User: My target is an ester cyclase from Acetobacteraceae: MSPAEEANAAAIRAFYAELWEQGDLSRLPALMHEEVAFQGTFGQVMRGHDAFAAYVRSVRLAFSEYRCDVRDLLAQDDRVAARVGFSGRHEAGPFLDFPPTGRNLTWEGVGFFRLEAGRIRHLWVMGDMLGLLGQLKG

My starting binder is a nanobody: QWQLVESGGGLVQAGGSLRLSCTASGFPVRNSVMGWYRQTAGNEREWVAFIDPFGRTVYADSVKGRFTISRDNAKNTVYLQMNSLKPEDTAVYYCATDDGEDVGKWSWGQGTPVTVSS

Computed backbone of the complex, before any changes:
Amino acid sequence: MSPAEEANAAAIRAFYAELWEQGDLSRLPALMHEEVAFQGTFGQVMRGHDAFAAYVRSVRLAFSEYRCDVRDLLAQDDRVAARVGFSGRHEAGPFLDFPPTGRNLTWEGVGFFRLEAGRIRHLWVMGDMLGLLGQLKG
Amino acid sequence: QWQLVESGGGLVQAGGSLRLSCTASGFPVRNSVMGWYRQTAGNEREWVAFIDPFGRTVYADSVKGRFTISRDNAKNTVYLQMNSLKPEDTAVYYCATDDGEDVGKWSWGQGTPVTVSS
């Protein structure tokens, strides 16, 4: 990988570690452009720091324990693709239109990122919704 | 510094209605998961209803069809419309929001008592 590709890969690892696992949203301006566009499995295309922070907070609230782990990552030019594993105990808030179920959930997702000047400009994610809904339903 | 202030509680006859209000200051309600919990003496707070930043709502089975959570972003206020009230709905009702500090942690208002007489 080029030095720029290595830096982009590191930024995406920091994105998952700092914003998602640690919940340190003060790091958001260093990792994401002000006009970032993101599209997730759970909703419509959203834009900007406030909308992304609200999204992260809504997901993290649902769990009493929450972890994520980058399992595979590829960087080329200004793009990064990451396969990420997630786990948490769903007992604290709503998730995917389910009230707290008390279940331990595990799922994977894939994120496709485009970076500009070392910060995320565009993010598209897809998760294993079929497996996740099966766990939530029991 | 943020604050949640509940109002609208009181005494009501069974079958009646009340609307609870929760006004937030220091943060916009549209960017947070907002919820209502209730508590009876000697018991843990129990979840009643949630509304998320995307407008999705979830209700406890005991209140579905009778209670409605809603949000007015211009007034920075969340409501709980409680219809067809029963004596078992008697509790102190708490507005709640995610505090953003830790996973699974809620921050609470002071509570507003509701008594439903038979």

Where does it sit?

Advisor: It covers a helical face and a neighbouring loop. With each chain numbered sequentially, binder V33, P53, F54, D98, V103 and W106 line target A54 through L61, while binder W47, F50, R56 and V58 meet the target loop from G93 to P100. All structures and effects here come from computational prediction, not measurement.

User: Is the binder worse after N31F, F54L, D98I and V103Y together?

Advisor: Yes, it is predicted to bind worse, so the start remains the current lead. Binder D98 originally forms a salt bridge with target R57, F54 rests against target M46 and Y55, V103 meets target R60 and S64, and N31 is peripheral. Isoleucine cannot keep that bridge, but the mutant has no reliable pose and no single edit can be blamed.

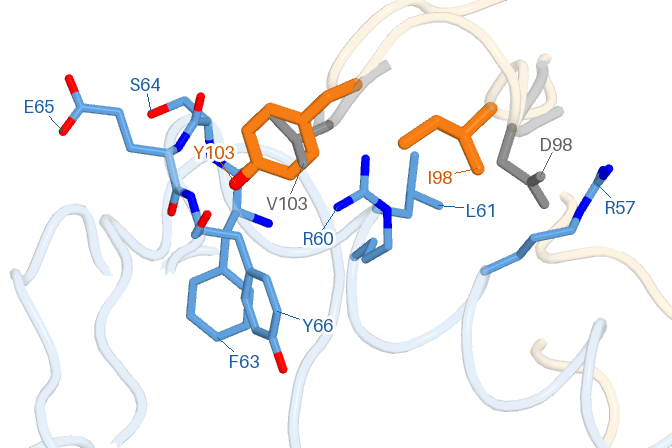
V103Y and D98I are overlaid on the earlier pose near target R57, R60 and L61, with old side chains gray, new ones orange and target residues blue. These views use one predicted model apiece and draw its polar contacts as dashes; some don't hold up in repeat predictions, and the text doesn't count them.

User: Would I regret ordering K105Q?

Advisor: Probably; predicted binding gets worse. Binder K105, in CDR3, only grazes target L61. Glutamine removes a positive charge, but the mutant cannot be placed with confidence, and that faint contact doesn't explain the loss.

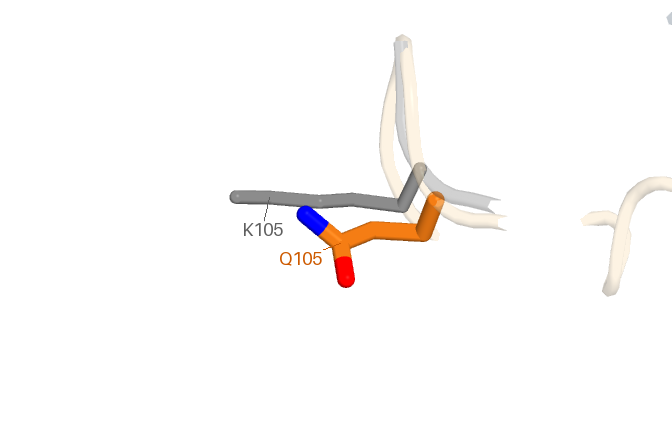
K105Q is shown with no target residue close enough to draw.

User: Do G100E and W106L make a stronger binder or a weaker one?

Advisor: A stronger one by prediction, and it becomes the current lead. In CDR3, leucine keeps tryptophan's packing against target L61 but gives up its hydrogen bond to the target A92 backbone. Binder G100 brushes target R57, whereas E100 has no steady partner. The backbone hydrogen bond between binder G104 and target F63 also goes, so the contacts leave the gain unexplained.

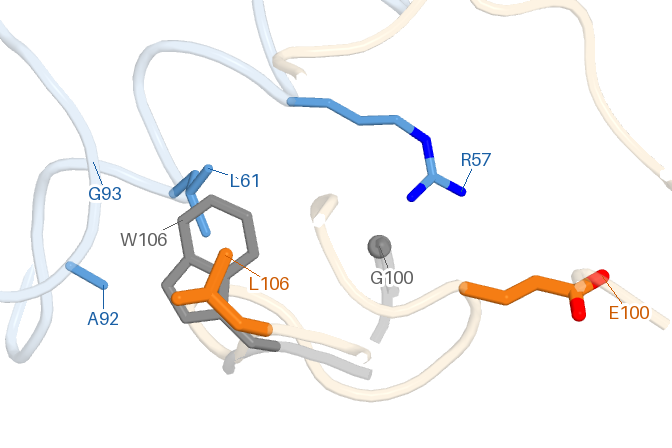
W106L and G100E appear with target R57, L61, A92 and G93.

User: Any binding penalty from G104D?

Advisor: Yes, a large predicted penalty. Binder G104, in CDR3, lightly touches target R60, L61 and A92, and the mutant has no dependable pose. There may be little room for a side chain, or the loop may need glycine's flexibility.

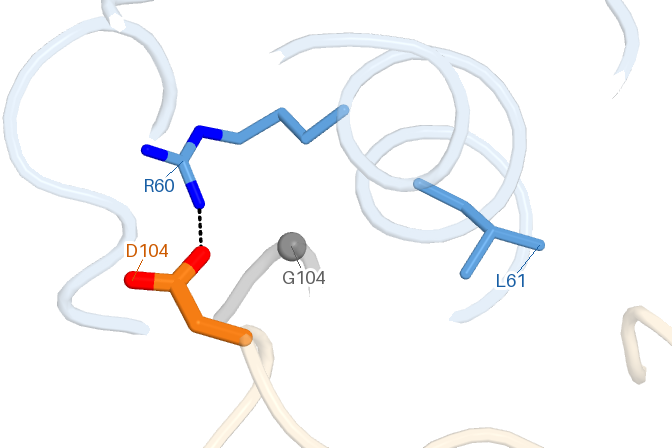
G104D appears beside target R60 and L61.

User: I'm thinking about D98Y. Worth it?

Advisor: Probably not; binding is predicted to fall sharply. Binder D98, in CDR3, pairs with target R57 and lies against target L61. Tyrosine's placement is uncertain, but it is bulky and neutral, so losing the salt bridge is a plausible cause.

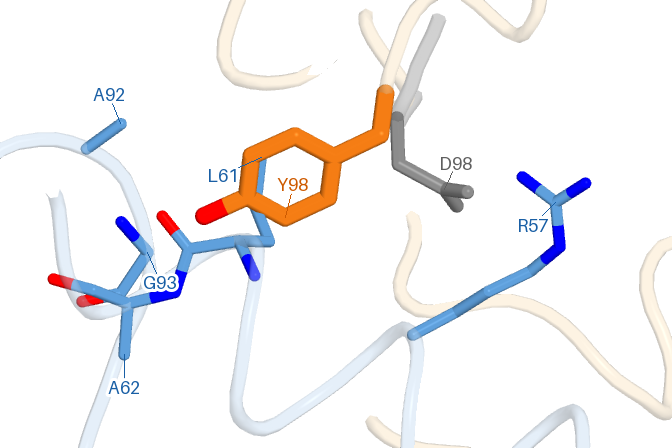
D98Y is overlaid on the earlier pose near target R57, L61 and A92.

User: Would you keep the G104I mutant or drop it?

Advisor: Drop it; modelled binding suffers badly. Glycine's light contacts with target R60, L61 and A92 give way to no trustworthy pose. Since a hydrophobic residue fares like aspartate, size or backbone shape probably matters more than charge.

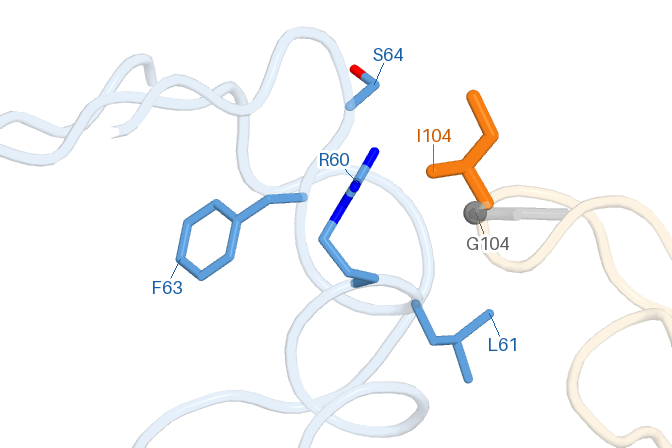
G104I is overlaid on the earlier pose near target R60, L61, F63 and S64.

User: Is the binder worse than the current lead after N31F alone?

Advisor: Yes, it is expected to bind worse. Binder N31, in CDR1, just reaches target A54, and the mutant's position is unresolved. A rigid aromatic ring may fit this edge poorly.

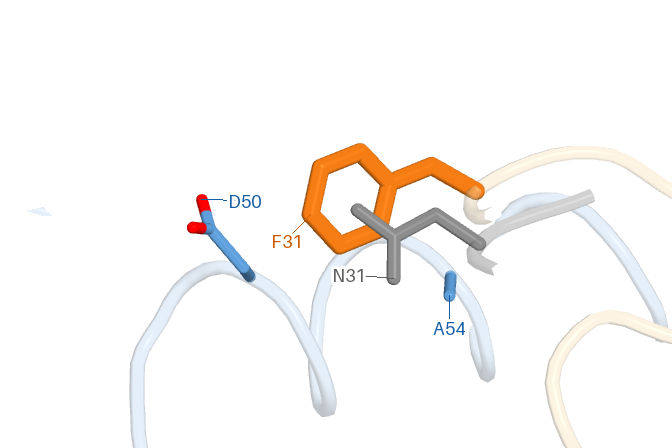
N31F appears with target D50 and A54.

User: Would I regret ordering N31D, R56G, E100D and K105R together?

Advisor: Probably; computed binding gets much worse, with no convincing pose. In the current lead, binder R56 in CDR2 leans on target F42, while the other three make little or no contact. Glycine removes that side chain and the set adds negative charge, but these effects cannot be separated.

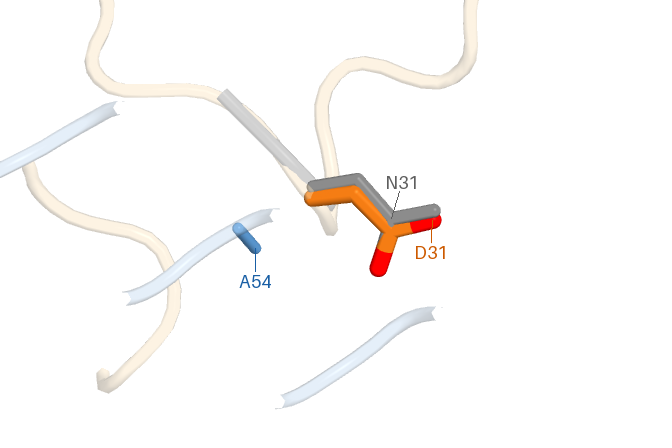
N31D is overlaid on the earlier pose beside target A54.

User: Stronger or weaker with N31S, V33A, F54W and R56Y?

Advisor: Much weaker, the prediction says. Binder V33 nestles among target S58, L61 and P94, F54 meets target M46 and Y55, R56 meets target F42, and N31 skims target A54. Alanine might leave a gap and tryptophan might crowd its neighbours, though there is no reliable pose to check.

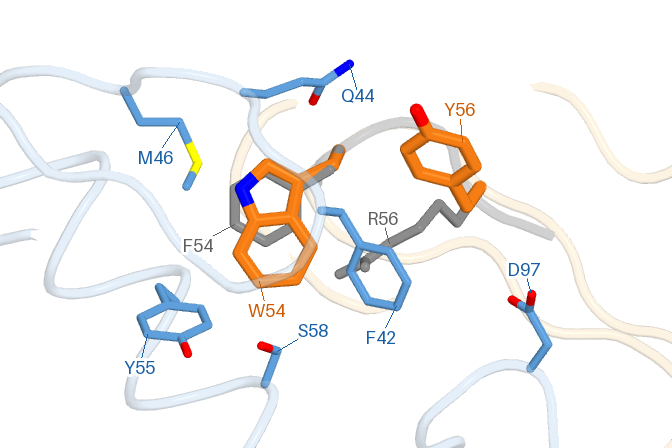
F54W and R56Y are overlaid on the earlier pose near target F42, M46, Y55 and D97.

User: Any penalty from F50I with V58K?

Advisor: Yes, a heavy one is predicted. These CDR2 residues hold the target loop, binder F50 against target P94 and P100, and binder V58 against target D97 and P99. The new contacts are uncertain. Prolines pack well against aromatic and nonpolar groups, so losing a ring or adding a charge could each hurt.

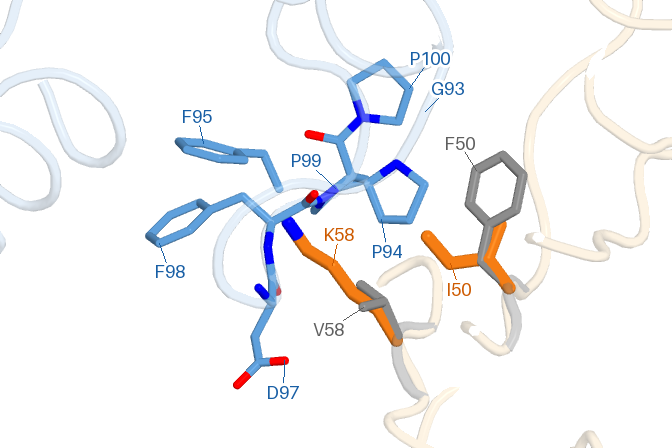
V58K and F50I are overlaid on the earlier pose near target P94, D97, P99 and P100.

User: Is combining N31D, F50K, D98Y and V103F worth it?

Advisor: Probably not; binding is predicted to fall steeply, and no clear pose emerges. The edits replace the binder's ring against target P94 and P100, its salt bridge to target R57, its valine against target R60 and a faint contact with target A54. D98Y is damaging alone and may be enough to explain this.

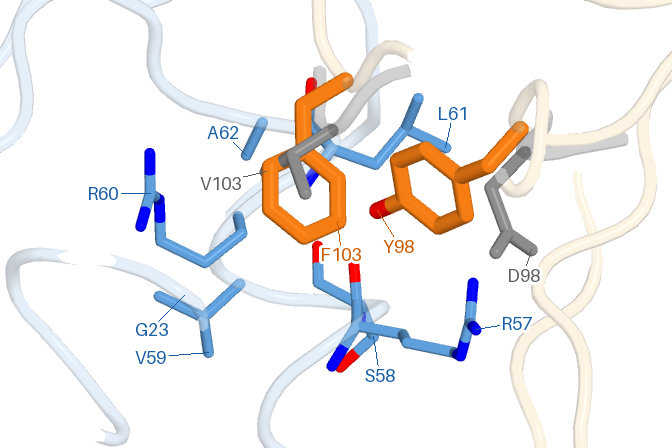
D98Y and V103F are overlaid on the earlier pose near target R57, R60 and L61.

User: Keep or drop D98M?

Advisor: Drop it; predicted binding suffers greatly. Methionine could in principle pack against target L61 as aspartate does, but it cannot form the salt bridge with target R57, and the mutant has no settled placement. Two different neutral replacements losing suggests that the charge matters.

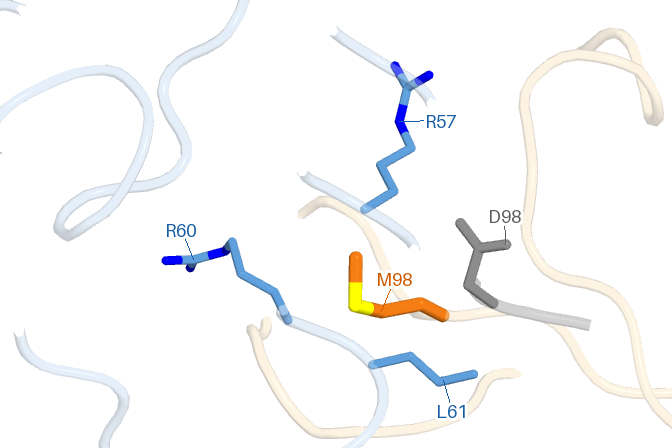
D98M appears with target R57, R60 and L61.

User: Is the binder worse after P53I?

Advisor: No, it is predicted to bind far better and becomes the current lead. Proline in CDR2 rests on target A54, while isoleucine reaches both A54 and Y55. Binder N31 gains a backbone hydrogen bond to target R57, D98 adds packing on that arginine, and F54 meets target Q44, although R56 leaves target F42. The larger nonpolar side chain probably seats the binder more snugly on the helix.

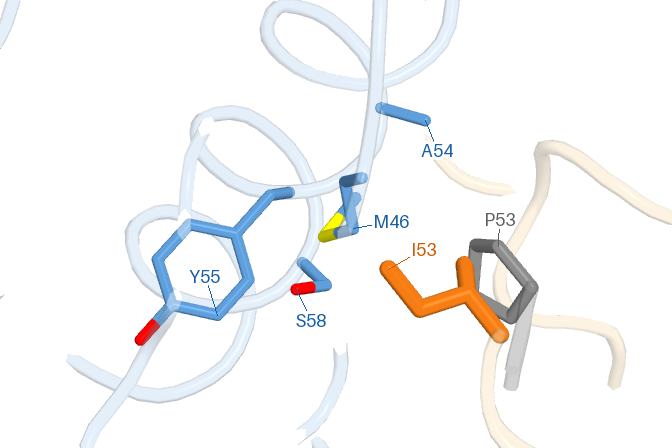
P53I appears with target M46, A54, Y55 and S58.

User: Is S32H something I'd regret ordering?

Advisor: No, it improves predicted binding and joins the current lead. Serine in CDR1 hardly reaches target R57, whereas histidine packs against it. A ring lying along the arginine may outweigh what is lost, including binder N31's backbone hydrogen bond and binder F54's contact with target Y55.

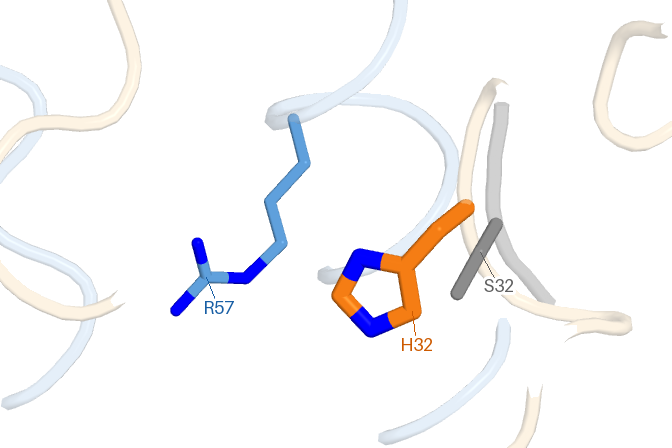
S32H appears beside target R57.

User: Which describes the N31L, D102K, K105R and L106W mutant, stronger or weaker?

Advisor: Stronger in the prediction, so all four edits enter the current lead. Binder L31 keeps asparagine's packing on target A54 and regains the backbone hydrogen bond to target R57. W106 stays on target L61 and restores the bond to the target A92 backbone. Binder positions 102 and 105 still make little or no contact. Elsewhere, binder H32 hydrogen-bonds to target R57, F54 returns to target Y55, and V103 reaches target L25. The added bonds may help, but no edit can take sole credit.

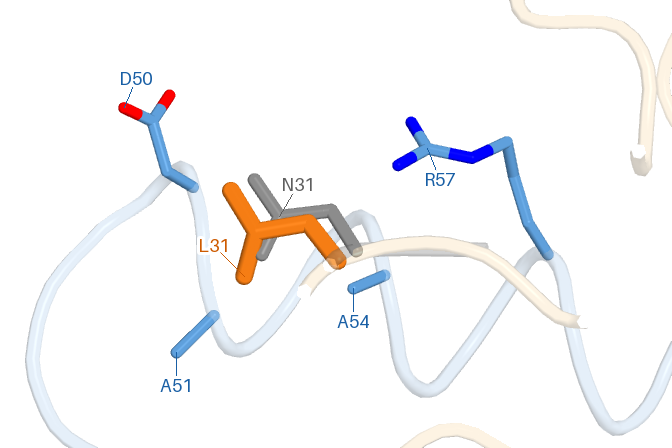
N31L appears with target D50, A51, A54 and R57.

User: Any binding penalty from V33Y?

Advisor: Yes, a large computed one. Tyrosine in CDR1 touches target S58, L61 and P94 just as valine does, but binder F54 loses target Y55 and binder V58 loses target F98. The bigger ring may wedge between helix and loop, disturbing packing on both sides.

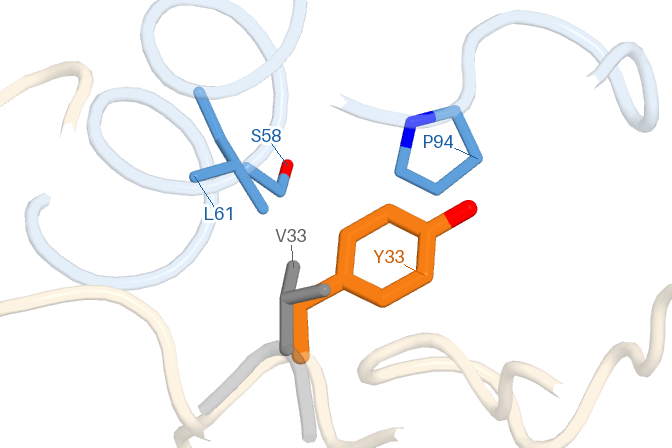
V33Y appears among target S58, L61 and P94.

User: I'm considering F54Q. Worth it?

Advisor: Not for binding; essentially no change is expected, and the current lead keeps F54. Phenylalanine lies against target Q44 and Y55, while glutamine only brushes target M46. The ring's packing therefore seems dispensable, or is offset by binder L31's new contact with target D50.

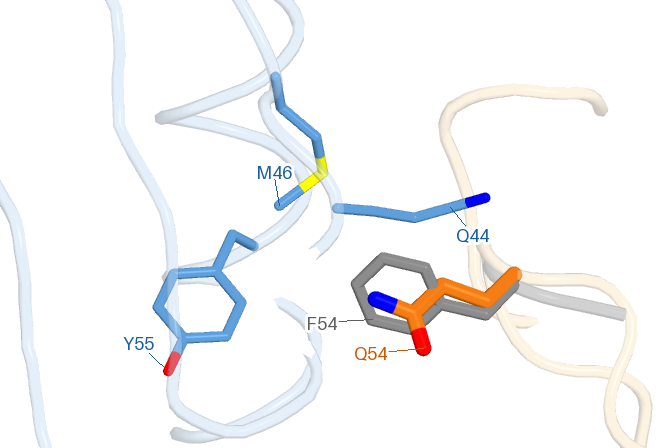
F54Q appears with target Q44, M46 and Y55.

User: Would you keep or drop a mutant with V58I, D99G, G104S and R105L?

Advisor: Drop it; modelled binding suffers severely. Binder I58 adds target P94 to valine's contacts with target D97, F98 and P99. Binder positions 99 and 105 stay marginal, and S104 loses glycine's light touch on target R60 and L61. Binder D52 also comes close to target D97, where like charges may repel, and packing on target Y55 and L25 is lost. Replacing G104 is a suspect, though not isolated here.

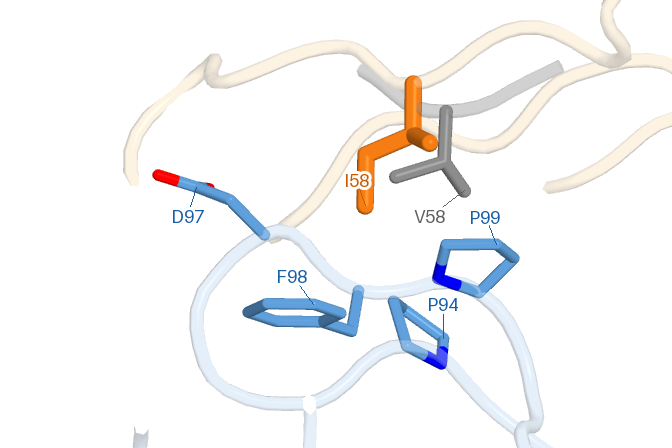
V58I appears with target P94, D97, F98 and P99.

User: Which design is best overall, and what does this target want?

Advisor: The best carries N31L, S32H, P53I, G100E, D102K and K105R: QWQLVESGGGLVQAGGSLRLSCTASGFPVRLHVMGWYRQTAGNEREWVAFIDIFGRTVYADSVKGRFTISRDNAKNTVYLQMNSLKPEDTAVYYCATDDEEKVGRWSWGQGTPVTVSS

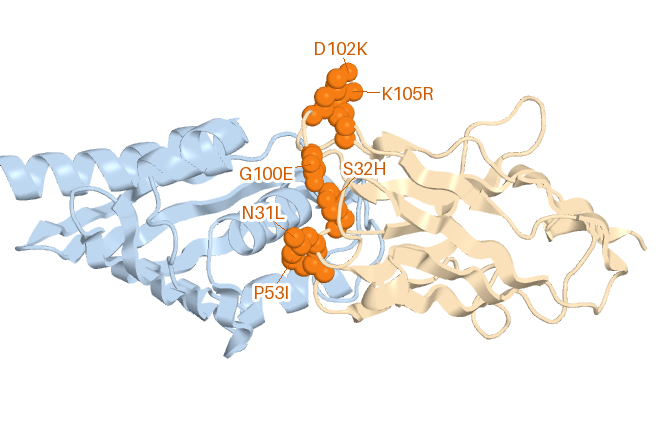
The final complex shows the target in pale blue and the binder in pale orange, with side chains that differ from the start as orange spheres.

It is predicted to bind far better than the start, with a confidently modelled interface. On the helix, the predictions favor isoleucine at binder position 53 against target A54 and Y55. They also favor surrounding target R57 with the binder's acidic D98, H32 ring and position 31 backbone. Target L61 takes a compact valine at binder 33 and a hydrophobic residue at 106. The target's proline-rich loop is covered by aromatic or nonpolar binder W47, F50 and V58, with R56 pairing with target D97, though none of these is varied alone.

Binder position 54 tolerates glutamine. The predictions argue against neutral replacements for binder D98, side chains at G104, tyrosine at 33, phenylalanine at 31 and glutamine at 105.